A surface rich in leucine and proline, bordered by a strand with backbone groups available for pairing, poses a double chemical problem: a binder must cover nonpolar side chains while supplying hydrogen bonds to the polar atoms it shields from water. The target presenting this surface was a uracil-DNA glycosylase family protein from Nonomuraea rubra, possibly a single domain of it.

Target sequence: MPHIQLTLLIGSHAQQHYLGTRESLTATVRRFADFLPAVLPLVHPSPLNFRWLAKNPWYEAEVLPSYVSACERPWRNG

Starting minibinder, 82 residues: DSYHILIKELIRITINLVKNMGKRPSKKEIKKAVEKFLEKNPKYKKYYEKRKDLILNILEVIGAAVAAAGPKTPVKIEMYPP

Predicted starting complex, target first:
């Protein structure tokens, strides 16, 4: 297999550019498992994103724990 | 921007932990490495403390993903200004 690489896409600009998607930050991070194991989209924890984080408490409460659970099973199809 | 640099450095610390350990680091192990960095770089402490749980949860996710990809797998960080 050619070079296998993990790419971390931190923030919406990196995600939209790299993935070539019209989807929002919200839609992209909700379906993160579709990009594993090659790509992991994440919200940038910058103060500039604090308004988004406040509006989207499900990200910290549900999505981030789901990311961890998805990675606990190394045979999991990503 | 200082926050951009901080987050990139914390991600690098986490990746290096996985590569050195050869397995997924615990959240406690990540926290210890992060706090050691912050002791040497105190200007970031208040940002970390304000969002500590978010930062650690993101780093835990990264550690789990790097471990699942394999300790020898190259990791690329694409992080643009927010």
């Amino acid at each position: 297999m050619p070079h296998i690489q993990l790419t971390l896409l931190i923030g919406s600009h990196a995600q939209q550019h790299y993935l070539g998607t019209r989807e929002s930050l919200t839609a992209t991070v909700r379906r993160f498992a579709d990009f594993l194991p090659a790509v992991l989209p994440l919200v940038h924890p910058s103060p500039l994103n604090f308004r988004w984080l406040a509006k989207n408490p499900w990200y910290e409460a549900e999505v981030l724990p789901s990311y961890v659970s998805a990675c606990e099973r190394p045979w999991r199809n990503g | 921007d200082s926050y951009h640099i901080l987050i990139k450095e914390l991600i690098r610390i986490t990746i290096n932990l996985v590569k050195n350990m050869g397995k997924r680091p615990s959240k406690k192990e990540i926290k210890k490495a992060v706090e050691k960095f912050l002791e040497k770089n105190p200007k970031y402490k208040k940002y970390y403390e304000k969002r500590k749980d978010l930062i650690l949860n993101i780093l835990e996710v990264i550690g789990a993903a790097v471990a699942a990809a394999g300790p020898k797998t190259p990791v690329k960080i694409e992080m643009y200004p927010p």

All structures and binding effects described here were predicted by computation, and none was measured in a laboratory. The starting binder laid its first and fourth helices against the target and paired its own strand with target Leu6, Leu8 and Ile10. Each step mutated the best design so far, called the incumbent, and was judged against it.

Step 1 combined p.Lys50Pro and p.Glu60Leu. Binder Lys50, in the third helix, had rested on target Phe50, and binder Glu60, in the fourth, on target Val68. Against the incumbent, the predicted result was roughly a tie. The proline found no steady partner, the leucine only grazed Val68, and the salt bridge from binder Arg51 to target Glu60 disappeared. These contacts appeared to matter little, and the starting design stayed.

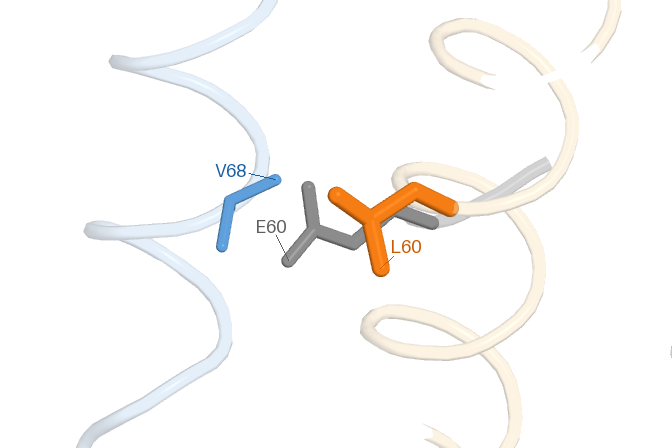
The p.Glu60Leu site beside target Val68, with the old side chain gray, the new one orange and target residues blue. These views use one predicted model apiece and draw its polar contacts as dashes; the text counts only contacts that most of the models share.

Step 2 introduced p.Ala65Lys in the fourth helix, where alanine had scarcely reached target Leu6, Leu40 and Cys71. The variant was expected to bind more tightly, and it became the incumbent. Lysine packed against those residues and hydrogen-bonded to the backbone of target Pro37, while binder His4 gained a hydrogen bond to target His44. The longer chain probably filled space that alanine had left empty, with its polar tip finding a partner.

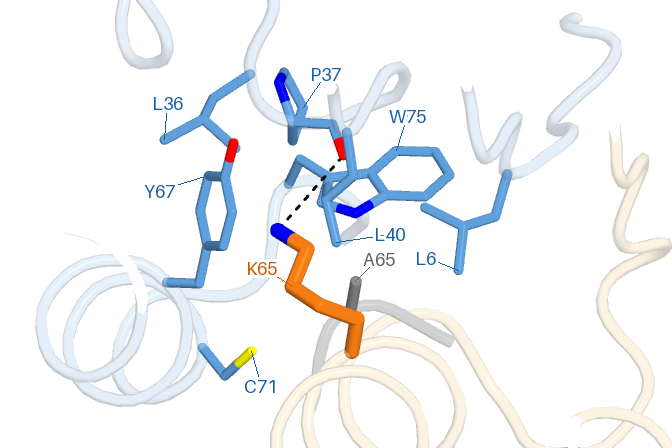
The p.Ala65Lys site among target Leu6, Pro37, Leu40 and Cys71.

Step 3 paired p.Ile55Leu with p.Ile58Leu, replacing fourth-helix residues that both lay against target Pro45. Once they were introduced, the modelled interaction persisted essentially unaltered, and the incumbent stood. Both leucines kept Pro45, and Leu58 also reached target Leu42, but binder Tyr3 and Ile7 lost packing. Gains and losses may have cancelled.

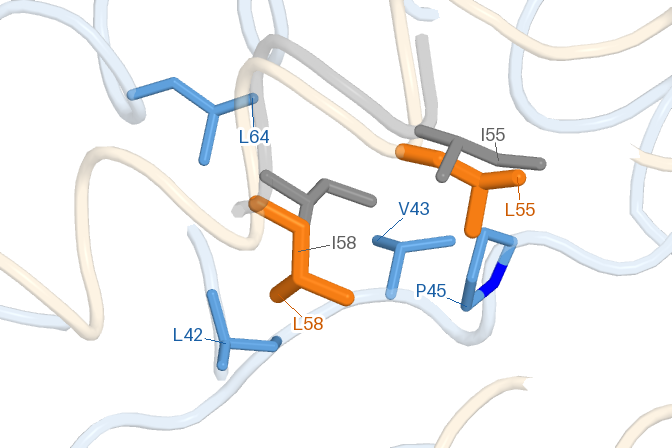
The p.Ile55Leu and p.Ile58Leu sites with target Leu42, Val43, Pro45 and Leu64.

Step 4 made p.Ala69Val, further along the same helix, where alanine had sat against target Trp75. The mutation was a large loss for predicted binding and was discarded. Valine contacted target Leu6 instead of Trp75, and binder Ile7 parted from target His44. A branched side chain may have been too bulky for this spot, and valine is also less suited to a helix than alanine.

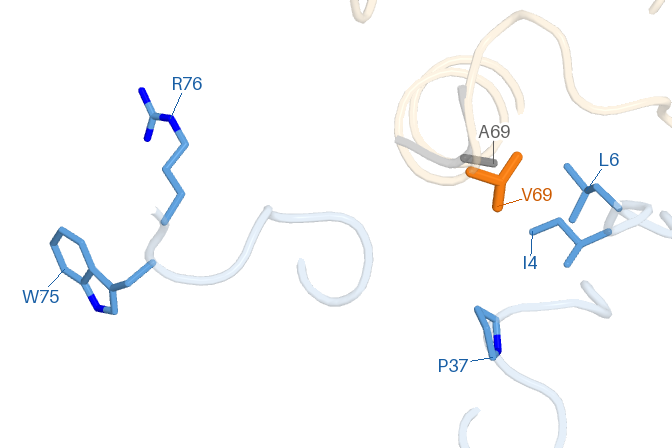
The p.Ala69Val site with target Ile4, Leu6, Pro37 and Trp75.

Step 5 brought p.Tyr80Leu to the binder's strand, where tyrosine had covered target His13, Ala14 and His17. The model suggested that affinity remained about where it was, so the incumbent was retained. Leucine covered the same residues, although the hydrogen bond from binder His4 was lost. This patch apparently did not require an aromatic ring.

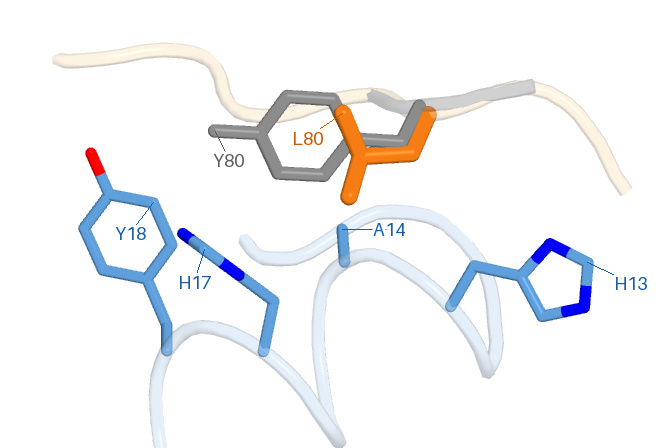
The p.Tyr80Leu site with target His13, Ala14, His17 and Tyr18.

Step 6 tested p.Pro82Tyr at the binder's C terminus, where proline had just brushed target His13. Under this mutation, computed affinity hardly moved, and proline stayed. Tyrosine lay more fully against His13, but binder His4 and Ile11 lost contacts with target His44 and Leu8, respectively. Extra packing at a chain end may have been worth little.

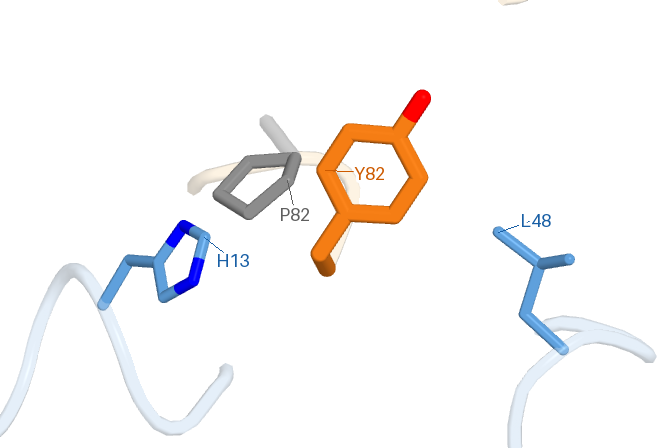
The p.Pro82Tyr site with target His13 and Leu48, the old binder superimposed on the new pose.

Step 7 combined p.Thr73Ile and p.Val75Leu. The loop threonine had touched target Gln5, and the strand valine target Leu6 and Leu8. In the predicted comparison, the advantage went to the incumbent. Isoleucine shifted to target Ile4, leucine kept only Leu6, and binder Ala68 left target Cys71. Poorer coverage of the target's strand was a plausible cause, though neither mutation could be blamed individually.

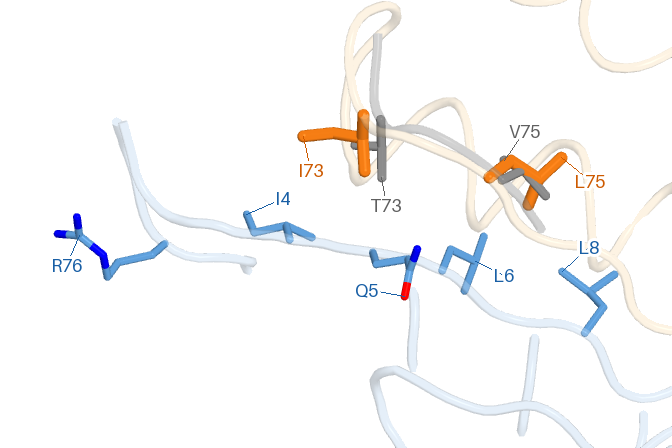
The p.Thr73Ile and p.Val75Leu sites with target Ile4, Gln5, Leu6 and Leu8.

Step 8 applied p.Ile58Leu alone, at an isoleucine resting on target Pro45. The variant was expected to bind about as well as the incumbent and was not adopted. Leucine again added target Leu42, while some packing elsewhere lapsed. The position seemed to accept either aliphatic shape.

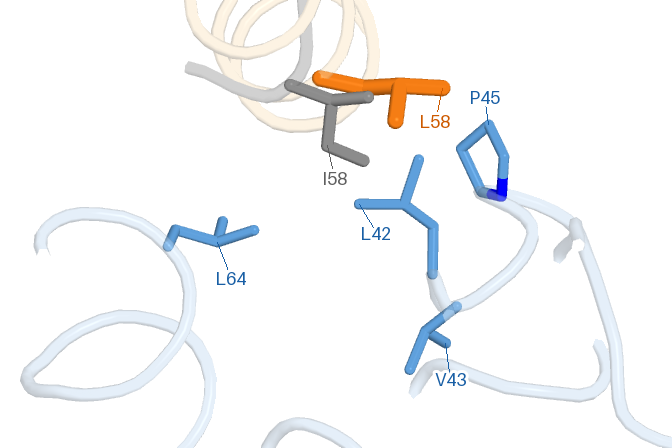
The p.Ile58Leu site with target Leu42, Val43, Pro45 and Leu64.

Step 9 joined p.Lys65Gln to p.Pro82Arg. Lysine had contacted target Leu6, Leu40, Cys71 and the Pro37 backbone, whereas proline had only skimmed target His13. Once both were introduced, the modelled interaction strengthened greatly, and this variant became the incumbent.

Glutamine retained Leu40 and Cys71 and hydrogen-bonded to the backbone of target Tyr67. Arginine lay against target Leu48, and its backbone bonded to those of target Ser12 and His13. Nearby, binder Tyr80 and Pro81 gained backbone hydrogen bonds to target Ile10 and Asn49, respectively. Either a better polar fit in the helix or the extended backbone pairing could have explained the gain, and this step did not separate them.

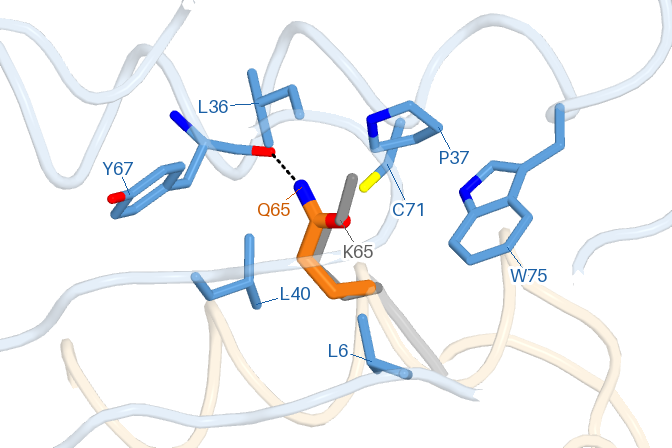
The p.Lys65Gln site among target Leu6, Pro37, Leu40, Tyr67 and Cys71.

Step 10 made the reversion p.Gln65Lys, replacing the glutamine that touched target Leu40, Cys71 and the Tyr67 backbone. It was a loss for predicted binding, so glutamine stayed. Lysine preserved the packing but not the hydrogen bond, and binder Glu60 left target Val68. With binder Arg82 held constant, this isolated a contribution from glutamine, whose neutral amide probably suited these nonpolar surroundings better than a charge did.

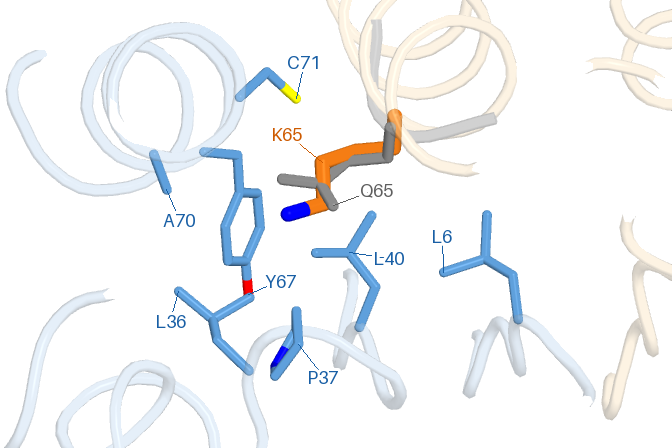
The p.Gln65Lys site among target Leu40, Tyr67, Ala70 and Cys71.

Step 11 introduced p.Tyr3Phe in the first helix, where tyrosine had leaned on target Ser46 and Pro47. The model suggested that affinity ended lower than before, and the mutation was dropped. Phenylalanine kept those partners and added target His44 and Pro45, yet the salt bridge of binder Arg51 vanished, as did the contact of binder Glu60 with target Val68. Removing the hydroxyl may have reseated the binder slightly, but the local contacts did not explain the loss.

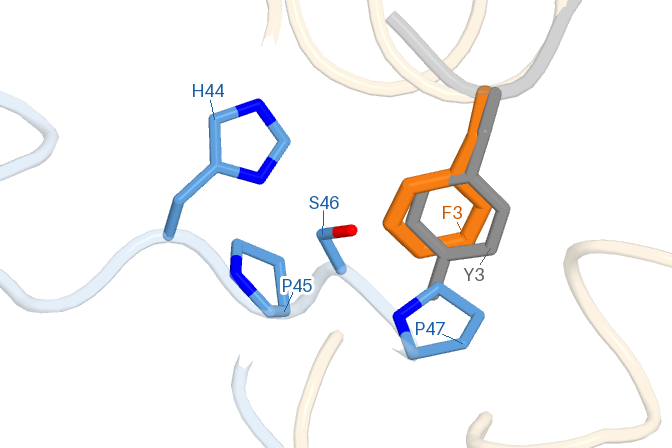
The p.Tyr3Phe site with target His44, Pro45, Ser46 and Pro47.

Step 12 tested p.Ile55Trp, where isoleucine had met target Pro45. Under this mutation, predicted affinity held roughly level, and the incumbent remained. Tryptophan found no partner beyond Pro45, while binder Ile62 and Ala69 lost packing and binder Tyr80 lost its backbone bond. The large ring seemed to be accommodated without being useful.

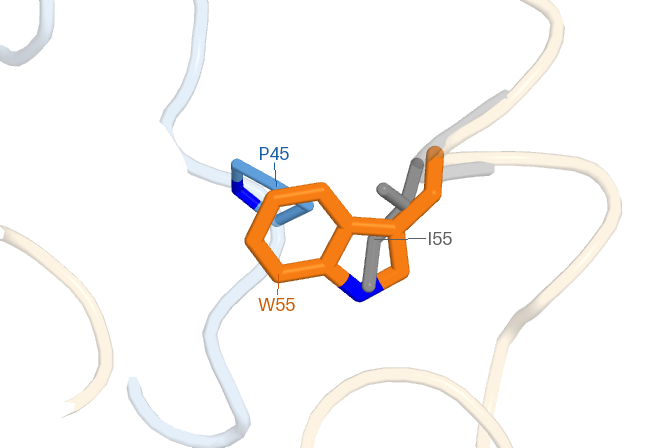
The p.Ile55Trp site beside target Pro45.

Step 13 made p.Arg51Lys in a binder loop, where arginine had lain on target Phe50 and formed a salt bridge with target Glu60. Variant against incumbent was a computed draw, so arginine stayed. Lysine kept Phe50 but lost the bridge, while binder Tyr47 gained a hydrogen bond to the target Pro45 backbone and contact with target Pro47. The bridge was presumably either dispensable or compensated.

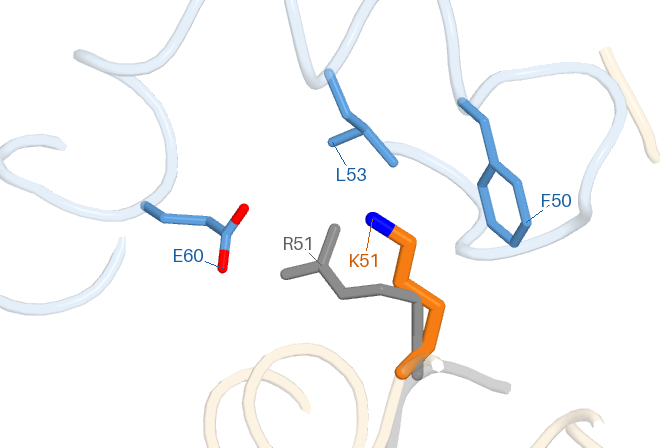
The p.Arg51Lys site with target Phe50, Leu53 and Glu60.

Step 14 introduced p.Arg82Asn at the terminal residue, which had engaged target Ser12, His13 and Leu48. The variant was predicted to bind about as tightly as the incumbent, which was kept. Asparagine made only glancing contact with His13, and the bond from binder Pro81 to target Asn49 disappeared. The terminal contacts therefore seemed less important than they had looked.

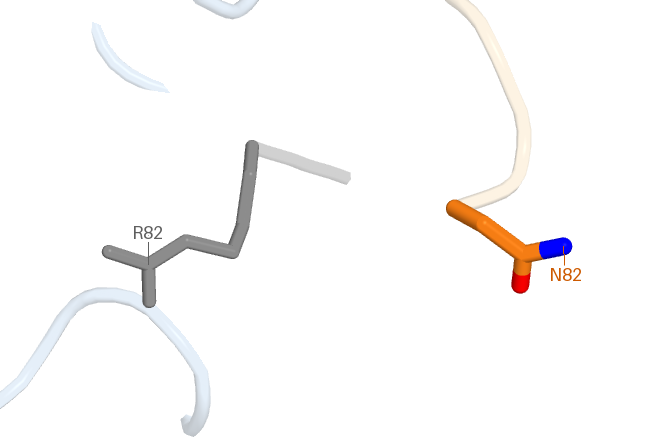
The p.Arg82Asn site, with the old binder superimposed on the new pose and no target residue near enough to draw.

Step 15 combined p.Ile58Phe and p.Gln65Lys. Isoleucine had spanned target Pro45 and Leu64, and glutamine had met target Leu40, Cys71 and the Tyr67 backbone. With both in place, the modelled interaction weakened, and the pair was rejected. Phenylalanine exchanged Leu64 for target Ile10 and Leu42, while lysine touched target Leu6 and Leu40 without the hydrogen bond. Because lysine alone had already been unfavorable, the phenylalanine's effect remained unresolved.

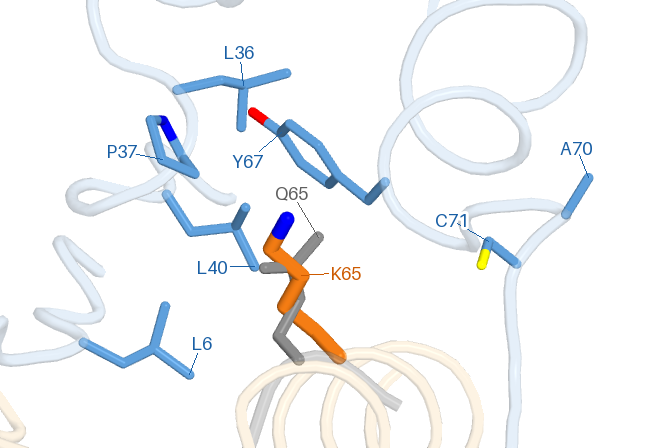
The p.Gln65Lys site among target Leu6, Leu40, Tyr67 and Cys71.

Step 16 paired p.Tyr3Phe with p.Arg82Pro. Tyrosine had contacted target Ser46 and Pro47, and arginine target Ser12, His13 and Leu48. Together the mutations were a loss for computed binding and were not kept. Phenylalanine again spread onto target His44 and Pro45, proline held no lasting contact, and binder Tyr80 and Pro81 lost their backbone bonds. The phenylalanine could have sufficed to explain the decline, leaving the cost of proline uncertain.

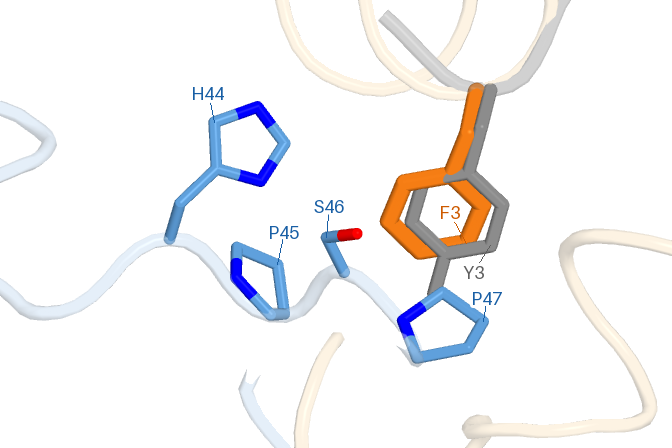
The p.Tyr3Phe site alongside target His44 through Pro47.

Step 17 applied p.Val61Ala in the fourth helix, where valine had nestled against target Leu64 and Tyr67. The model left affinity about where it had been, and the incumbent stood. Alanine retained only Tyr67, while binder Arg24 gained a hydrogen bond to the target Val68 backbone, perhaps offsetting the reduced packing.

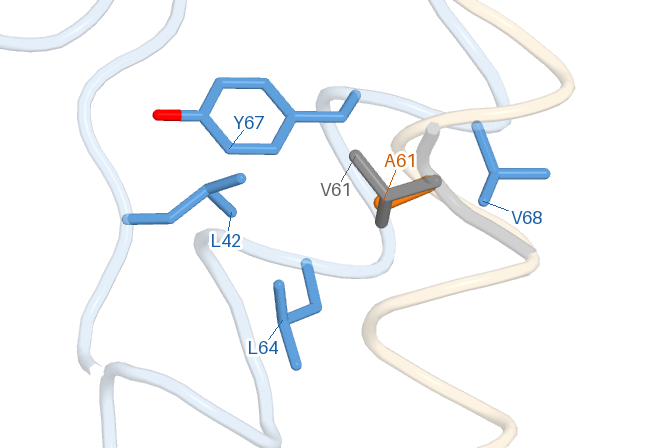
The p.Val61Ala site with target Leu42, Leu64, Tyr67 and Val68.

Step 18 combined p.Gln65Glu and p.Tyr80Gln. Binder Gln65 had touched target Leu40, Cys71 and the Tyr67 backbone, and binder Tyr80 had covered target His13 and Ala14 while pairing with target Ile10. Under these mutations, predicted affinity moved downward, and neither was adopted. The new Gln80 preserved the tyrosine's contacts, but Glu65 kept only Leu40, and binder Ala69 left target Trp75. A charged glutamate cannot donate a hydrogen bond to a backbone carbonyl, which offered a plausible explanation, although the mutations were not tested separately.

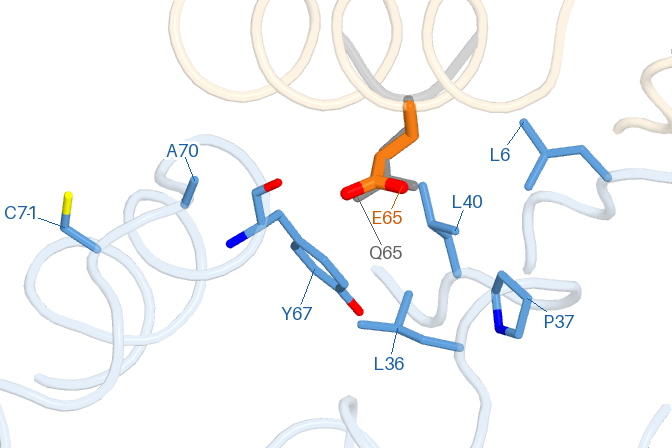
The p.Gln65Glu site among target Leu6, Leu40, Tyr67 and Cys71.

The best design overall was the incumbent from step 9. It differed from the start by p.Ala65Gln and p.Pro82Arg and was predicted to bind far better, with a confidently modelled interface.

Final sequence: DSYHILIKELIRITINLVKNMGKRPSKKEIKKAVEKFLEKNPKYKKYYEKRKDLILNILEVIGAQVAAAGPKTPVKIEMYPR

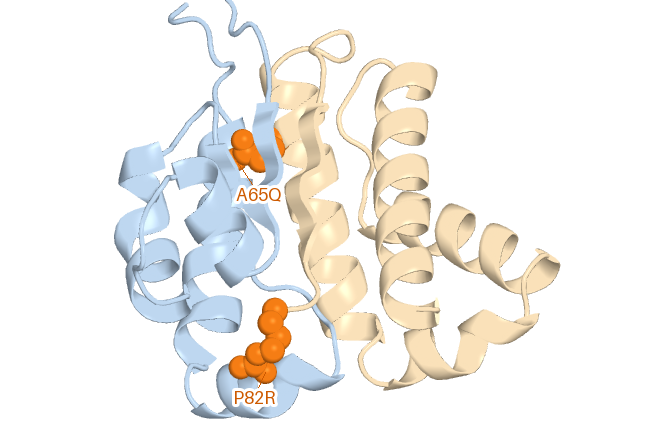
The whole final complex, with the target pale blue, the binder pale orange and the side chains that differ from the start as orange spheres.

The predictions favored a binder whose strand paired with target Leu6, Leu8 and Ile10 while its fourth helix covered the nonpolar surface around target Pro45, Leu64 and Cys71. The clearest preference lay at binder position 65, for a neutral glutamine long enough to reach target Leu40 and Cys71 and able to bond to the target Tyr67 backbone. They also favored a small alanine at binder position 69, facing target Trp75, and tyrosine at position 3, facing target Ser46 and Pro47. Binder positions 55, 58, 61 and 80 each tolerated another nonpolar side chain, while lysine could replace arginine at 51 and asparagine could do so at 82. The changes to avoid, on these predictions, were valine at 69 above all, followed by lysine and possibly glutamate in place of Gln65, removal of the Tyr3 hydroxyl, and the joint enlargement of Thr73 and Val75.